Biochemist: This site on toxin YoeB mixes aromatic and aliphatic side chains with charges of both signs, across helix and strand. How does a nanobody satisfy such varied chemistry?

The target is: MRISFTSHAWGDYTYWAESDRKMVKRINKLIDDTMRDPFKGIGKPEPLKGDLSGYWSRRIDDTHRLVYKPTDDELIIVQARYHY

The starting nanobody, numbered sequentially along its chain, is: EVQLVESGGGVVQPGGSLRLSCAASGFTVSDAVMYWYRQAAGIERELIAAILYSGGTAYVDSVKGRFTISRDNSENTMYLQMNSLRAEDTGLYYCATYLQLKGGPYHRYWGQGTLVTVSS

This is the structural model for those sequences.
């Protein structure tokens, strides 16, 4: 399964890579655990509802969330900064 | 001591291909998330590709489908296969990683860069 970032998510990811080494470490750990099992693991994975149905969230910290959509072929990252 | 050494840069015609290498020492490439950046003249370095612990790969849209990041754990080396090169791909290409060595700070490490020139 490959990883795909939306343009928004890539912006979030590069922001952390340039500004906060500990945050990028946390985000990479979350992404790797999500690749292993999209529905269970670290960061309290939870399904989102309504307009975000089919998407999931994991906690980066109190303020920030990793938002993603697992599909058969790829893990789509749509957000890695702020709350949804 | 952590070192990253890029190689494989050169001059190539539009539509051509190059394979860049990033030889790592002082750590194992499979234990780190590794990155490729590029820097064109007068522009900030741009993150263009990443390979995660799991082997999952990610790319900036401008290189998606043309560039492939990979690693060879037996050679302790990361690669960037660049196909269908364009003039806008011209720049200095760096590999990078973040590591926390025993008892030390979490630190970003860079290679020296390897130059890619795409011109007629």
């Amino acid at each position: 399964m490959r990883i795909s970032f939306t343009s928004h998510a890539w912006g979030d990811y590069t922001y952390w890579a340039e500004s906060d080494r500990k945050m990028v470490k946390r985000i990479n750990k979350l992404i790797d655990d999500t690749m292993r099992d999209p529905f269970k693991g670290i960061g309290k994975p939870e399904p989102l509802k309504g307009d975000l149905s089919g998407y999931w969230s994991r906690r980066i910290d109190d303020t920030h969330r990793l938002v993603y959509k697992p599909t058969d072929d790829e893990l789509i990252i749509v957000q890695a900064r702020y709350h949804y | 001591e952590v070192q990253l050494v890029e190689s494989g840069g050169g001059v190539v015609q539009p539509g051509g291909s190059l394979r860049l290498s990033c030889a790592a020492s002082g750590f194992t490439v499979s234990d780190a998330v590794m990155y490729w950046y590029r820097q064109a003249a007068g522009i900030e370095r741009e993150l263009i590709a990443a390979i995660l612990y799991s082997g999952g790969t990610a790319y900036v849209d401008s290189v998606k489908g043309r560039f492939t990041i990979s690693r060879d754990n037996s050679e302790n080396t990361m690669y960037l296969q660049m196909n269908s090169l364009r003039a806008e791909d011209t720049g200095l290409y760096y590999c990078a990683t973040y590591l926390q060595l025993k008892g030390g700070p979490y630190h970003r490490y860079w290679g020296q860069g390897t130059l890619v020139t795409v011109s007629s």

Structural biologist: We can compare replacements step by step. All the structures and binding outcomes here are computed, and none comes from an assay.

Biochemist: What happens to binding when the nanobody carries Y53V in CDR2?

Structural biologist: Predicted binding improves greatly, and Val53 is kept. The binder's Tyr53 rests against target Asp32 and makes a backbone hydrogen bond to it, whereas valine only grazes it. Binder Ser54 now settles against that aspartate, while Val33 eases off target Asn28. The smaller side chain may let the loop sit better, but the contacts hardly explain so large a gain.

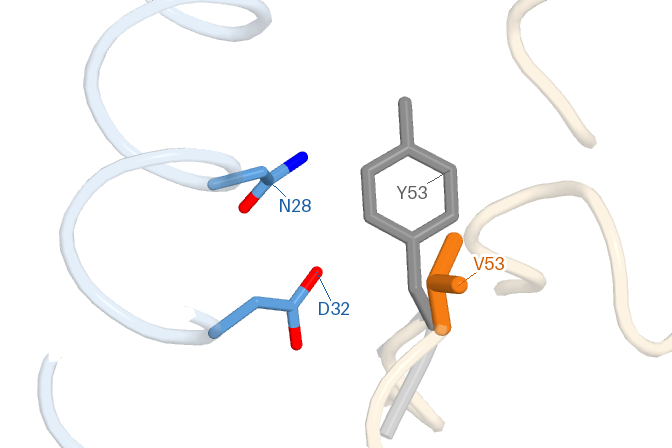
Y53V beside target Asn28 and Asp32, with the old side chain gray, the new one orange and target residues blue. Throughout, dashed lines are the polar contacts of just the one model drawn; the text counts only contacts that most of the models share.

Biochemist: True or false: against the best design so far, T57R with Y59K favors binding.

Structural biologist: False; predicted binding is far weaker. In CDR2, Thr57 pairs backbone to backbone with target Ile3, and Tyr59 skims target Trp10. The variant cannot be placed reliably. Added positive charge may be unwelcome here, but neither replacement can be singled out.

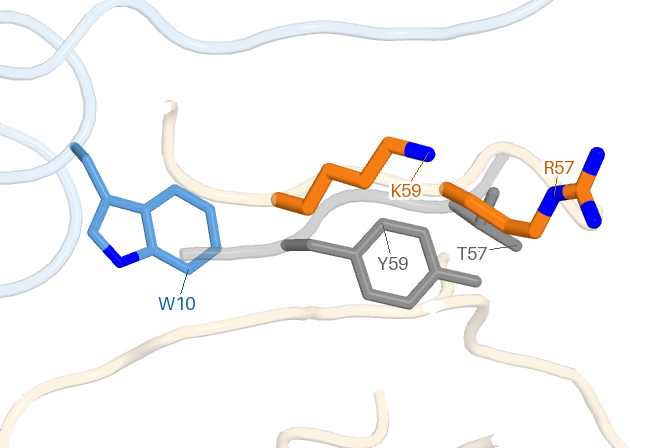
T57R and Y59K with target Trp10.

Biochemist: Does combining Y35F, L52I, Q100V and Y106F enhance affinity?

Structural biologist: No, computed affinity is greatly diminished, and no dependable complex emerges. Phenylalanine lacks the hydroxyl with which binder Tyr35 can hydrogen-bond to target Tyr13 and Asn28, and valine lacks the amide Gln100 offers target Lys25. Binder Leu52, against target Ile3 and Ile31, and Tyr106, against target Arg21 and Lys25, also change. Even conservative replacements can be costly together.

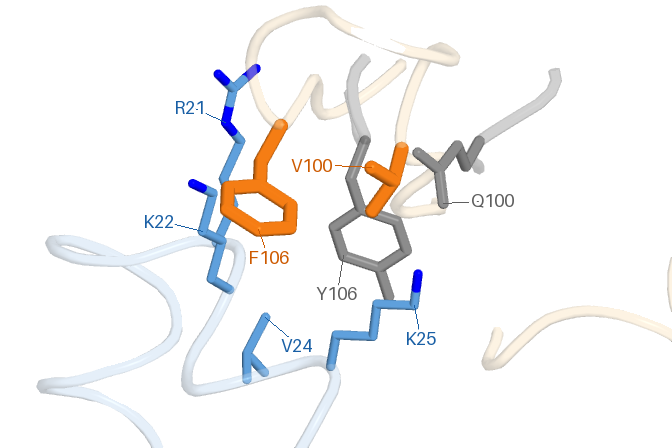
Y106F and Q100V laid onto the earlier design's pose, with target Arg21, Lys22, Val24 and Lys25.

Biochemist: What's the verdict on Y98I, Y106D, H107E and R108V, all in CDR3?

Structural biologist: Indifferent: no real change is predicted, so the set is dropped. Binder Tyr98 and Arg108 give up hydrogen bonds to the backbone of target Ala17, and the arginine's salt bridge to target Glu18 goes too. In exchange, Asp106 pairs with target Lys25 and Val108 leans on target Arg21, while Ile98 and Glu107 make only faint contact. Gains and losses may cancel.

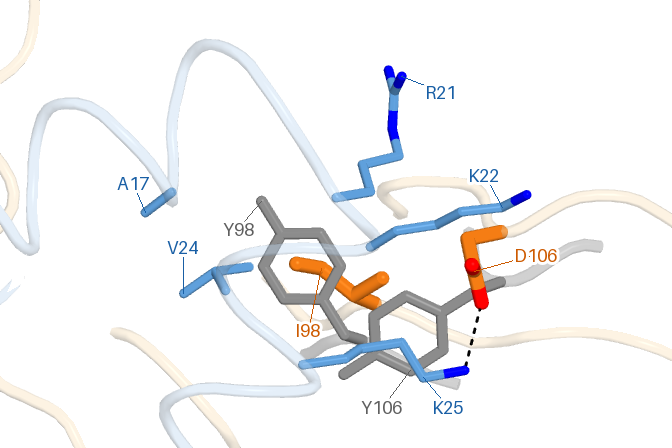
Y106D and Y98I with target Ala17, Arg21, Lys22, Val24 and Lys25.

Biochemist: Is S54G with H107E an improvement?

Structural biologist: Yes, a predicted improvement, and both carry forward. Binder Gly54 keeps the backbone hydrogen bond to target Asp32 but loses serine's side-chain contacts. Glu107, like the histidine, only brushes target Arg21. A negative charge may suit that basic stretch of helix, or glycine may relax CDR2; this step cannot separate them.

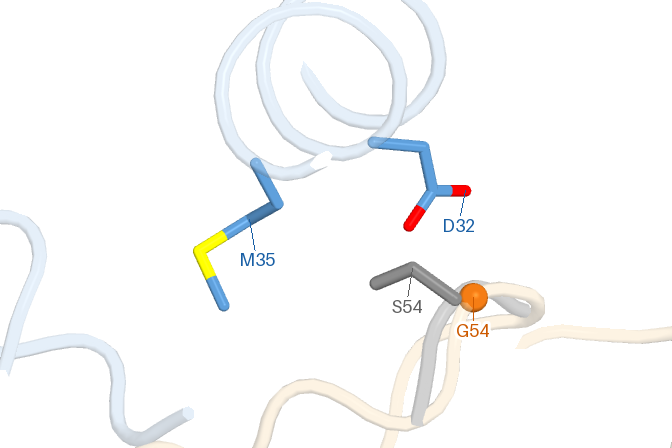
S54G beside target Asp32 and Met35.

Biochemist: What happens with V33T in CDR1, together with G54S?

Structural biologist: Binding is expected to stay level, so neither is kept. Binder Val33 scarcely reaches target Asn28, whereas threonine sits against it and adds a hydrogen bond. Ser54 regains its side-chain bond to target Asp32 and touches target Met35. Meanwhile, binder Leu52 loses contact with Asn28.

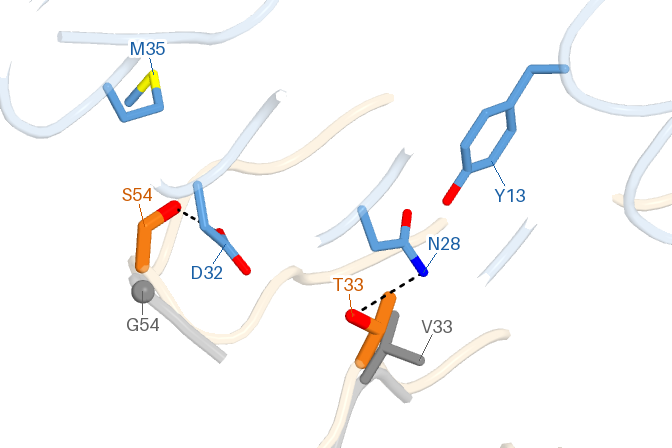
G54S and V33T with target Tyr13, Asn28, Asp32 and Met35.

Biochemist: True or false: V33T alone favors binding.

Structural biologist: False; it is predicted to disfavor binding. Thr33 again bonds to target Asn28, but binder Gln100 loses its hydrogen bond to target Lys25, so a local gain may carry a cost elsewhere. Comparison with the previous step also suggests that Ser54 helps in this setting.

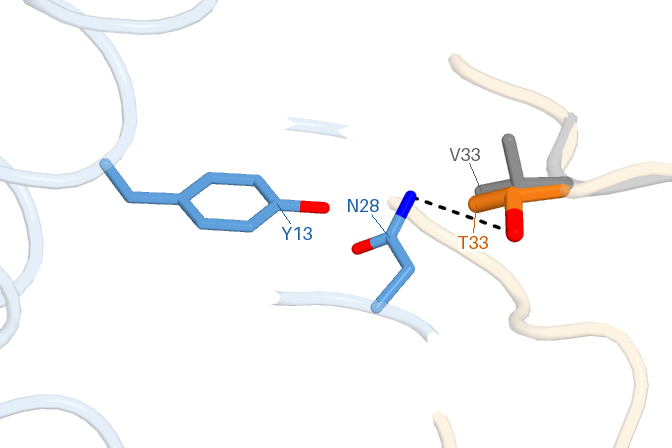
V33T beside target Tyr13 and Asn28.

Biochemist: Does the T57D variant show enhanced affinity?

Structural biologist: No, modelled affinity falls sharply. This CDR2 position keeps its backbone pairing with target Ile3. Binder Leu52 leaves target Asn28, but Val33 moves against it, Lys64 bonds to target Ser4, and Tyr98 meets target Ala17. These contacts don't explain the drop. Possibly a carboxylate is costly to strip of water beside the target's strand.

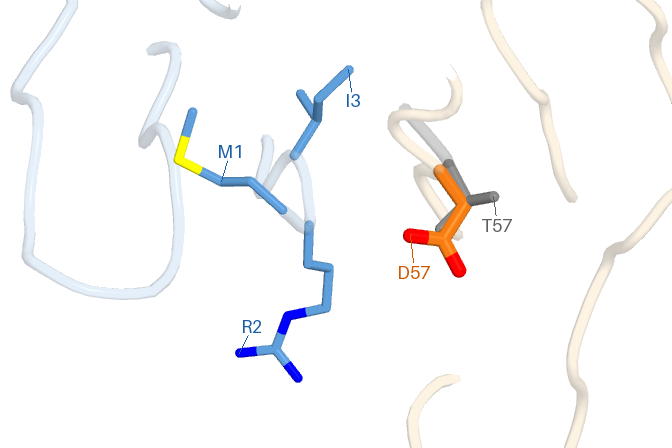
T57D with target Met1, Arg2 and Ile3.

Biochemist: What's the binding verdict on A32D, V33T, Y98I and K102G?

Structural biologist: Favorable: stronger predicted binding, and all four join the best design so far. In CDR1, Ala32 has no steady partner, whereas the binder's new Asp32 forms a salt bridge with target Lys25, and Thr33 bonds to target Asn28. In CDR3, Ile98 trades tyrosine's contacts with target Ala17 and Val24 for packing and a backbone hydrogen bond at Lys25, staying against target Arg21. Position 102 makes no lasting contact either way. Target Glu18 switches partners from binder Arg108 to Tyr37. Engaging Lys25 plausibly helps, but the credit belongs to the group.

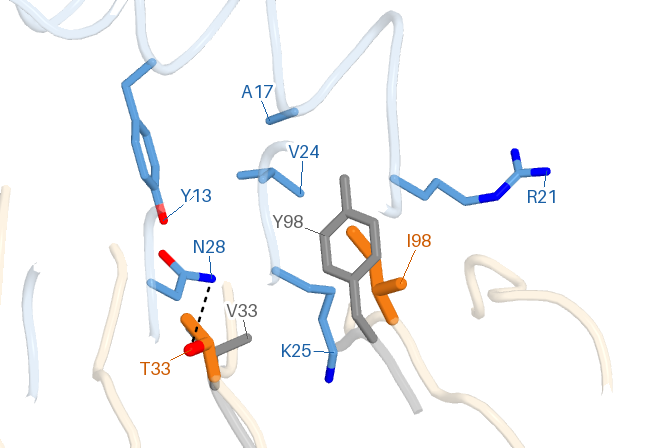
Y98I and V33T with target Tyr13, Ala17, Arg21, Val24, Lys25 and Asn28.

Biochemist: Is V53T with G54S an improvement on that?

Structural biologist: No, it's predicted to be on par, so Val53 and Gly54 stay. Both new hydroxyls hydrogen-bond to target Asp32, where valine offers a glancing touch and glycine a backbone bond. Such bonds may merely replace ones made with water.

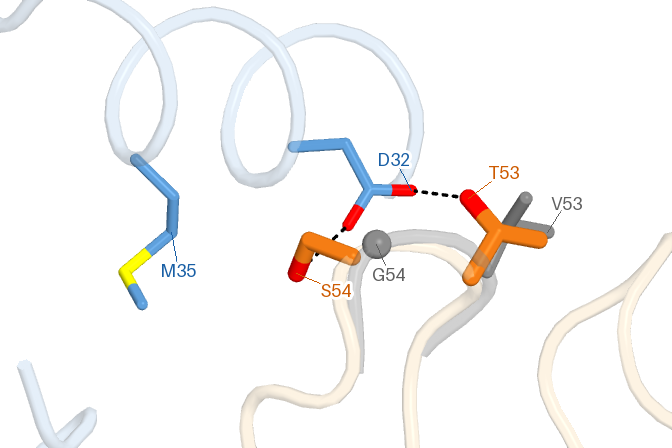
G54S and V53T beside target Asp32 and Met35.

Biochemist: What happens when the binder carries D32F?

Structural biologist: Predicted binding deteriorates. The salt bridge from binder Asp32 to target Lys25 disappears, and the phenyl ring hardly reaches the lysine. As a lone replacement, this suggests that the charge pair contributes.

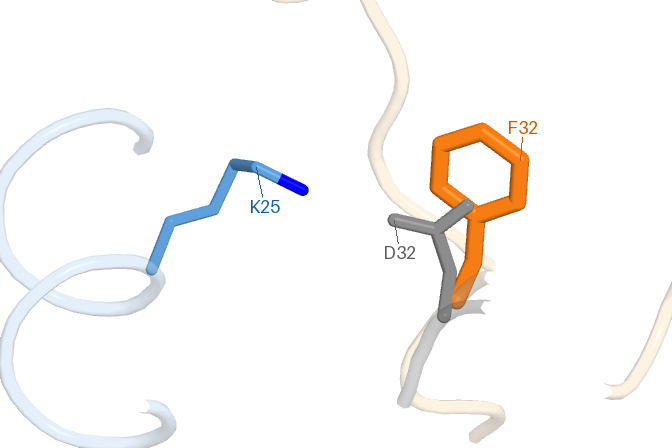
D32F beside target Lys25.

Biochemist: True or false: T33S, Y35R, Y106A and E107Q together favor binding.

Structural biologist: False; computed binding is far worse, with no trustworthy arrangement of the partners. Arginine replaces the binder's Tyr35 ring against target Tyr13, and alanine removes the Tyr106 ring along target Lys22 and Lys25. Serine trims Thr33 beside target Asn28, and glutamine neutralizes Glu107 near target Arg21. Lost aromatic packing is a plausible cause, though nothing is isolated.

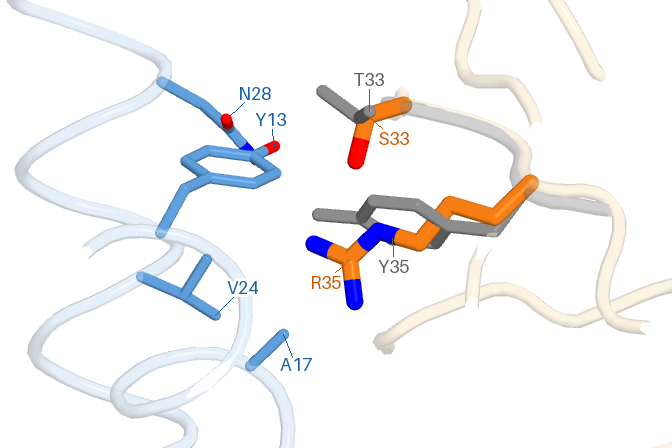
Y35R and T33S laid onto the earlier design's pose, with target Tyr13, Ala17, Val24 and Asn28.

Biochemist: Do D32W, V53Y, A58V and I98D enhance affinity?

Structural biologist: No, expected affinity is much diminished, and the new contacts are too uncertain to read. The binder gives up the aspartate that pairs with target Lys25 and puts a charge where Ile98 lies along target Arg21 and Lys25. It also adds bulk at Val53, near target Asp32, and at Ala58, against target Phe5. Any of these could contribute.

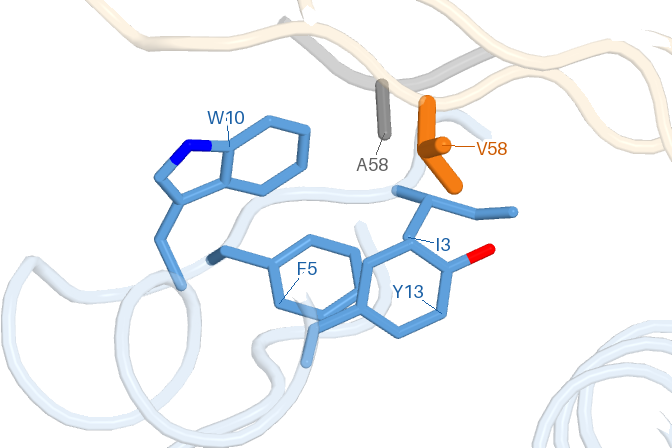
A58V with target Ile3, Phe5, Trp10 and Tyr13.

Biochemist: What's the verdict on L52P?

Structural biologist: Unfavorable: far weaker predicted binding, with no reliable placement on the target. Leu52 in CDR2 nestles among target Ile3, Asn28, Ile31 and Asp32. Proline has less reach and restricts the backbone, so it may both vacate this partly hydrophobic patch and distort the loop.

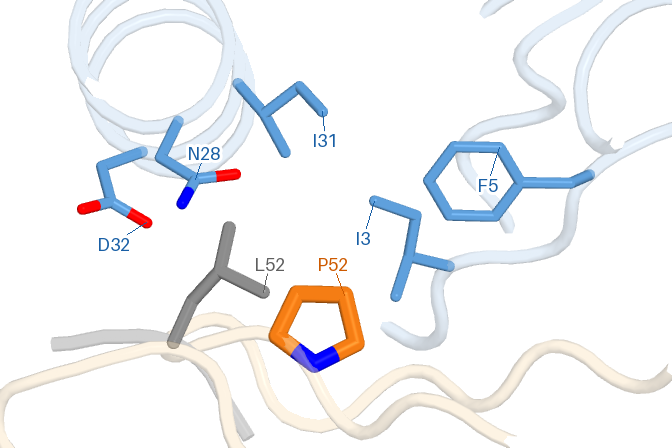
L52P with target Ile3, Phe5, Asn28, Ile31 and Asp32.

Biochemist: Is T57Y with I98Y an improvement?

Structural biologist: No, predicted binding slips backward. Binder Thr57 by now only grazes target Ile3, whereas Tyr57 pairs with its backbone and covers target Met1 and Arg2. Tyr98 regains its bond to target Ala17 but loses isoleucine's packing against target Lys25, and target Glu18 returns from binder Tyr37 to Arg108. The lost packing may matter, although either replacement could be responsible.

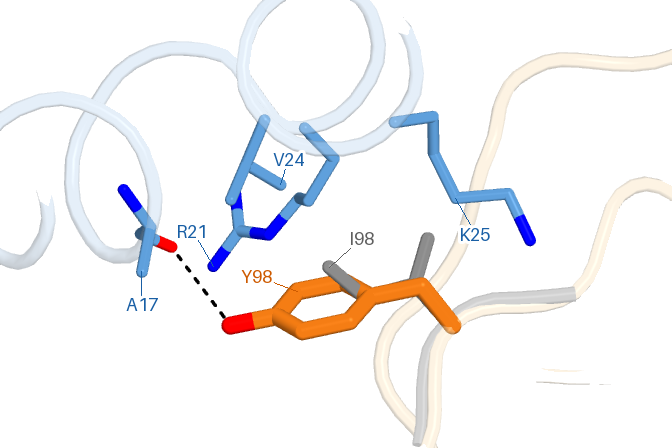
I98Y with target Ala17, Arg21, Val24 and Lys25.

Biochemist: What happens to binding with L52T and I98V?

Structural biologist: It is predicted to deteriorate greatly. Binder Thr52 exchanges leucine's broad packing for a hydrogen bond to target Asp32. Val98 still lies against target Arg21 and Lys25 but loses the backbone bond, and binder Tyr35 loses its bond to target Tyr13. Taken with the proline result, this suggests position 52 needs hydrophobic reach, though valine may share the blame.

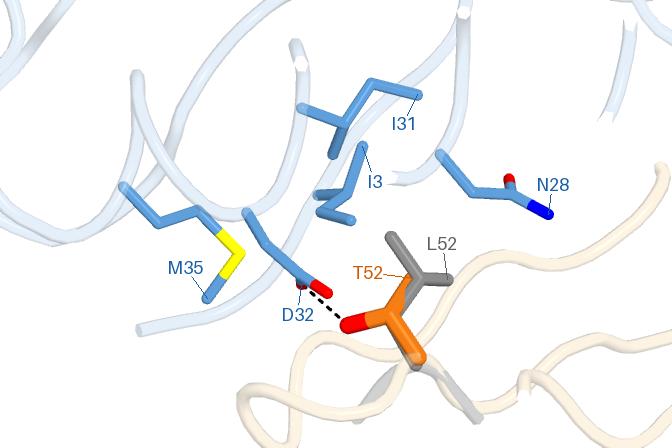
L52T with target Ile3, Asn28, Ile31, Asp32 and Met35.

Biochemist: True or false: G54T with Y59W favors binding.

Structural biologist: False; modelled binding is essentially unaffected, and neither is kept. Binder Thr54 adds a side-chain bond to target Asp32 and reaches target Met35 and Arg36, while Trp59, like tyrosine, only skims target Trp10. Binder Val53 gains a backbone bond to that aspartate, but Tyr35 loses its bond to target Tyr13, perhaps offsetting the gains.

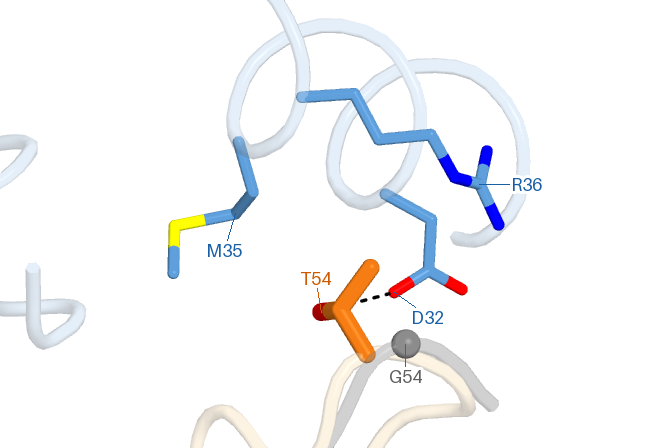
G54T beside target Asp32, Met35 and Arg36.

Biochemist: Does D32W alone enhance affinity?

Structural biologist: No, predicted affinity is diminished. Binder Trp32 finds no steady partner in place of the salt bridge to target Lys25, and Ile98 also loses its hold on that lysine. As with phenylalanine, aromatic bulk seems a poor substitute for complementary charge.

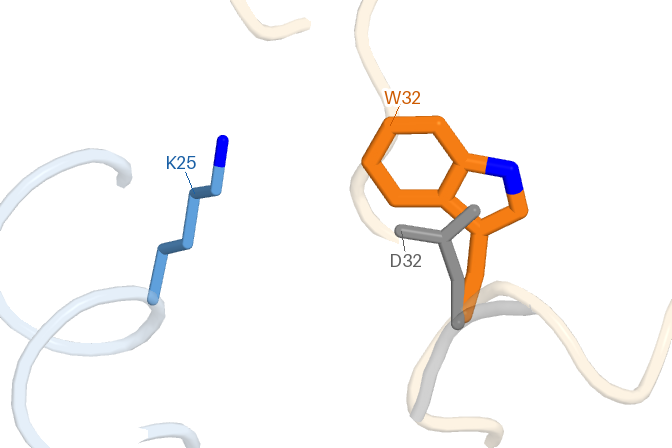
D32W with target Lys25.

Biochemist: What's the binding verdict on I98E?

Structural biologist: Unfavorable: weaker computed binding. Binder Glu98 keeps the contact with target Arg21 and the backbone bond to target Lys25, but no longer packs along the lysine and forms no salt bridge. Hydrogen bonds from binder Tyr35 to target Tyr13 and from binder Tyr106 to Arg21 also go. This position may face the hydrocarbon stems of the basic residues more than their charged tips.

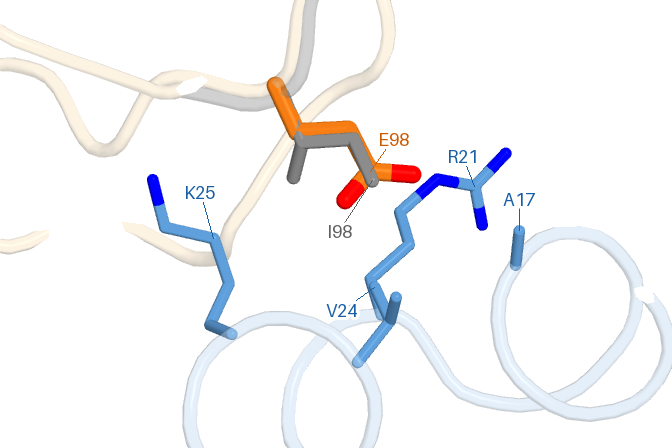
I98E with target Ala17, Arg21, Val24 and Lys25.

Biochemist: Which design comes out best overall?

Structural biologist: The one carrying A32D, V33T, Y53V, S54G, Y98I, K102G and H107E. Its predicted binding is far better than the start's, and its interface is confidently modelled.

Its sequence is: EVQLVESGGGVVQPGGSLRLSCAASGFTVSDDTMYWYRQAAGIERELIAAILVGGGTAYVDSVKGRFTISRDNSENTMYLQMNSLRAEDTGLYYCATILQLGGGPYERYWGQGTLVTVSS

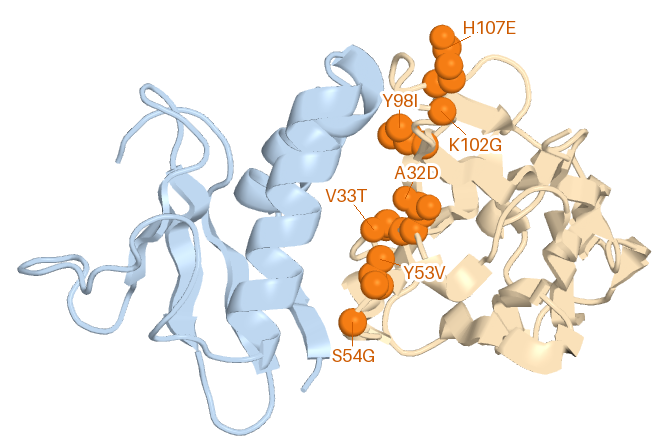
The whole final complex, with the target pale blue, the binder pale orange and side chains that differ from the start as orange spheres.

Biochemist: So what does this target want from a binder?

Structural biologist: The predictions favor surrounding target Lys25 with an acid at binder position 32, isoleucine at 98 and tyrosine at 106. They favor leucine at 52 against target Ile3 and Ile31, and a compact residue such as valine over tyrosine at 53. Binder Tyr35 bonds to target Tyr13 and Asn28, while binder Leu47, Ala58 and Val60 cover the target's aromatic Phe5, Trp10 and Tyr13, though their individual worth is untested. Position 54 tolerates glycine, serine or threonine, and Thr33 is favored only in combination.

The predictions argue against aromatics at binder position 32, proline and probably small polar residues at 52, and acids at 57 or 98. Extra hydrogen bonds to target Asp32 bring no dependable gain in predicted binding, so hydrophobic packing should not be traded away for them.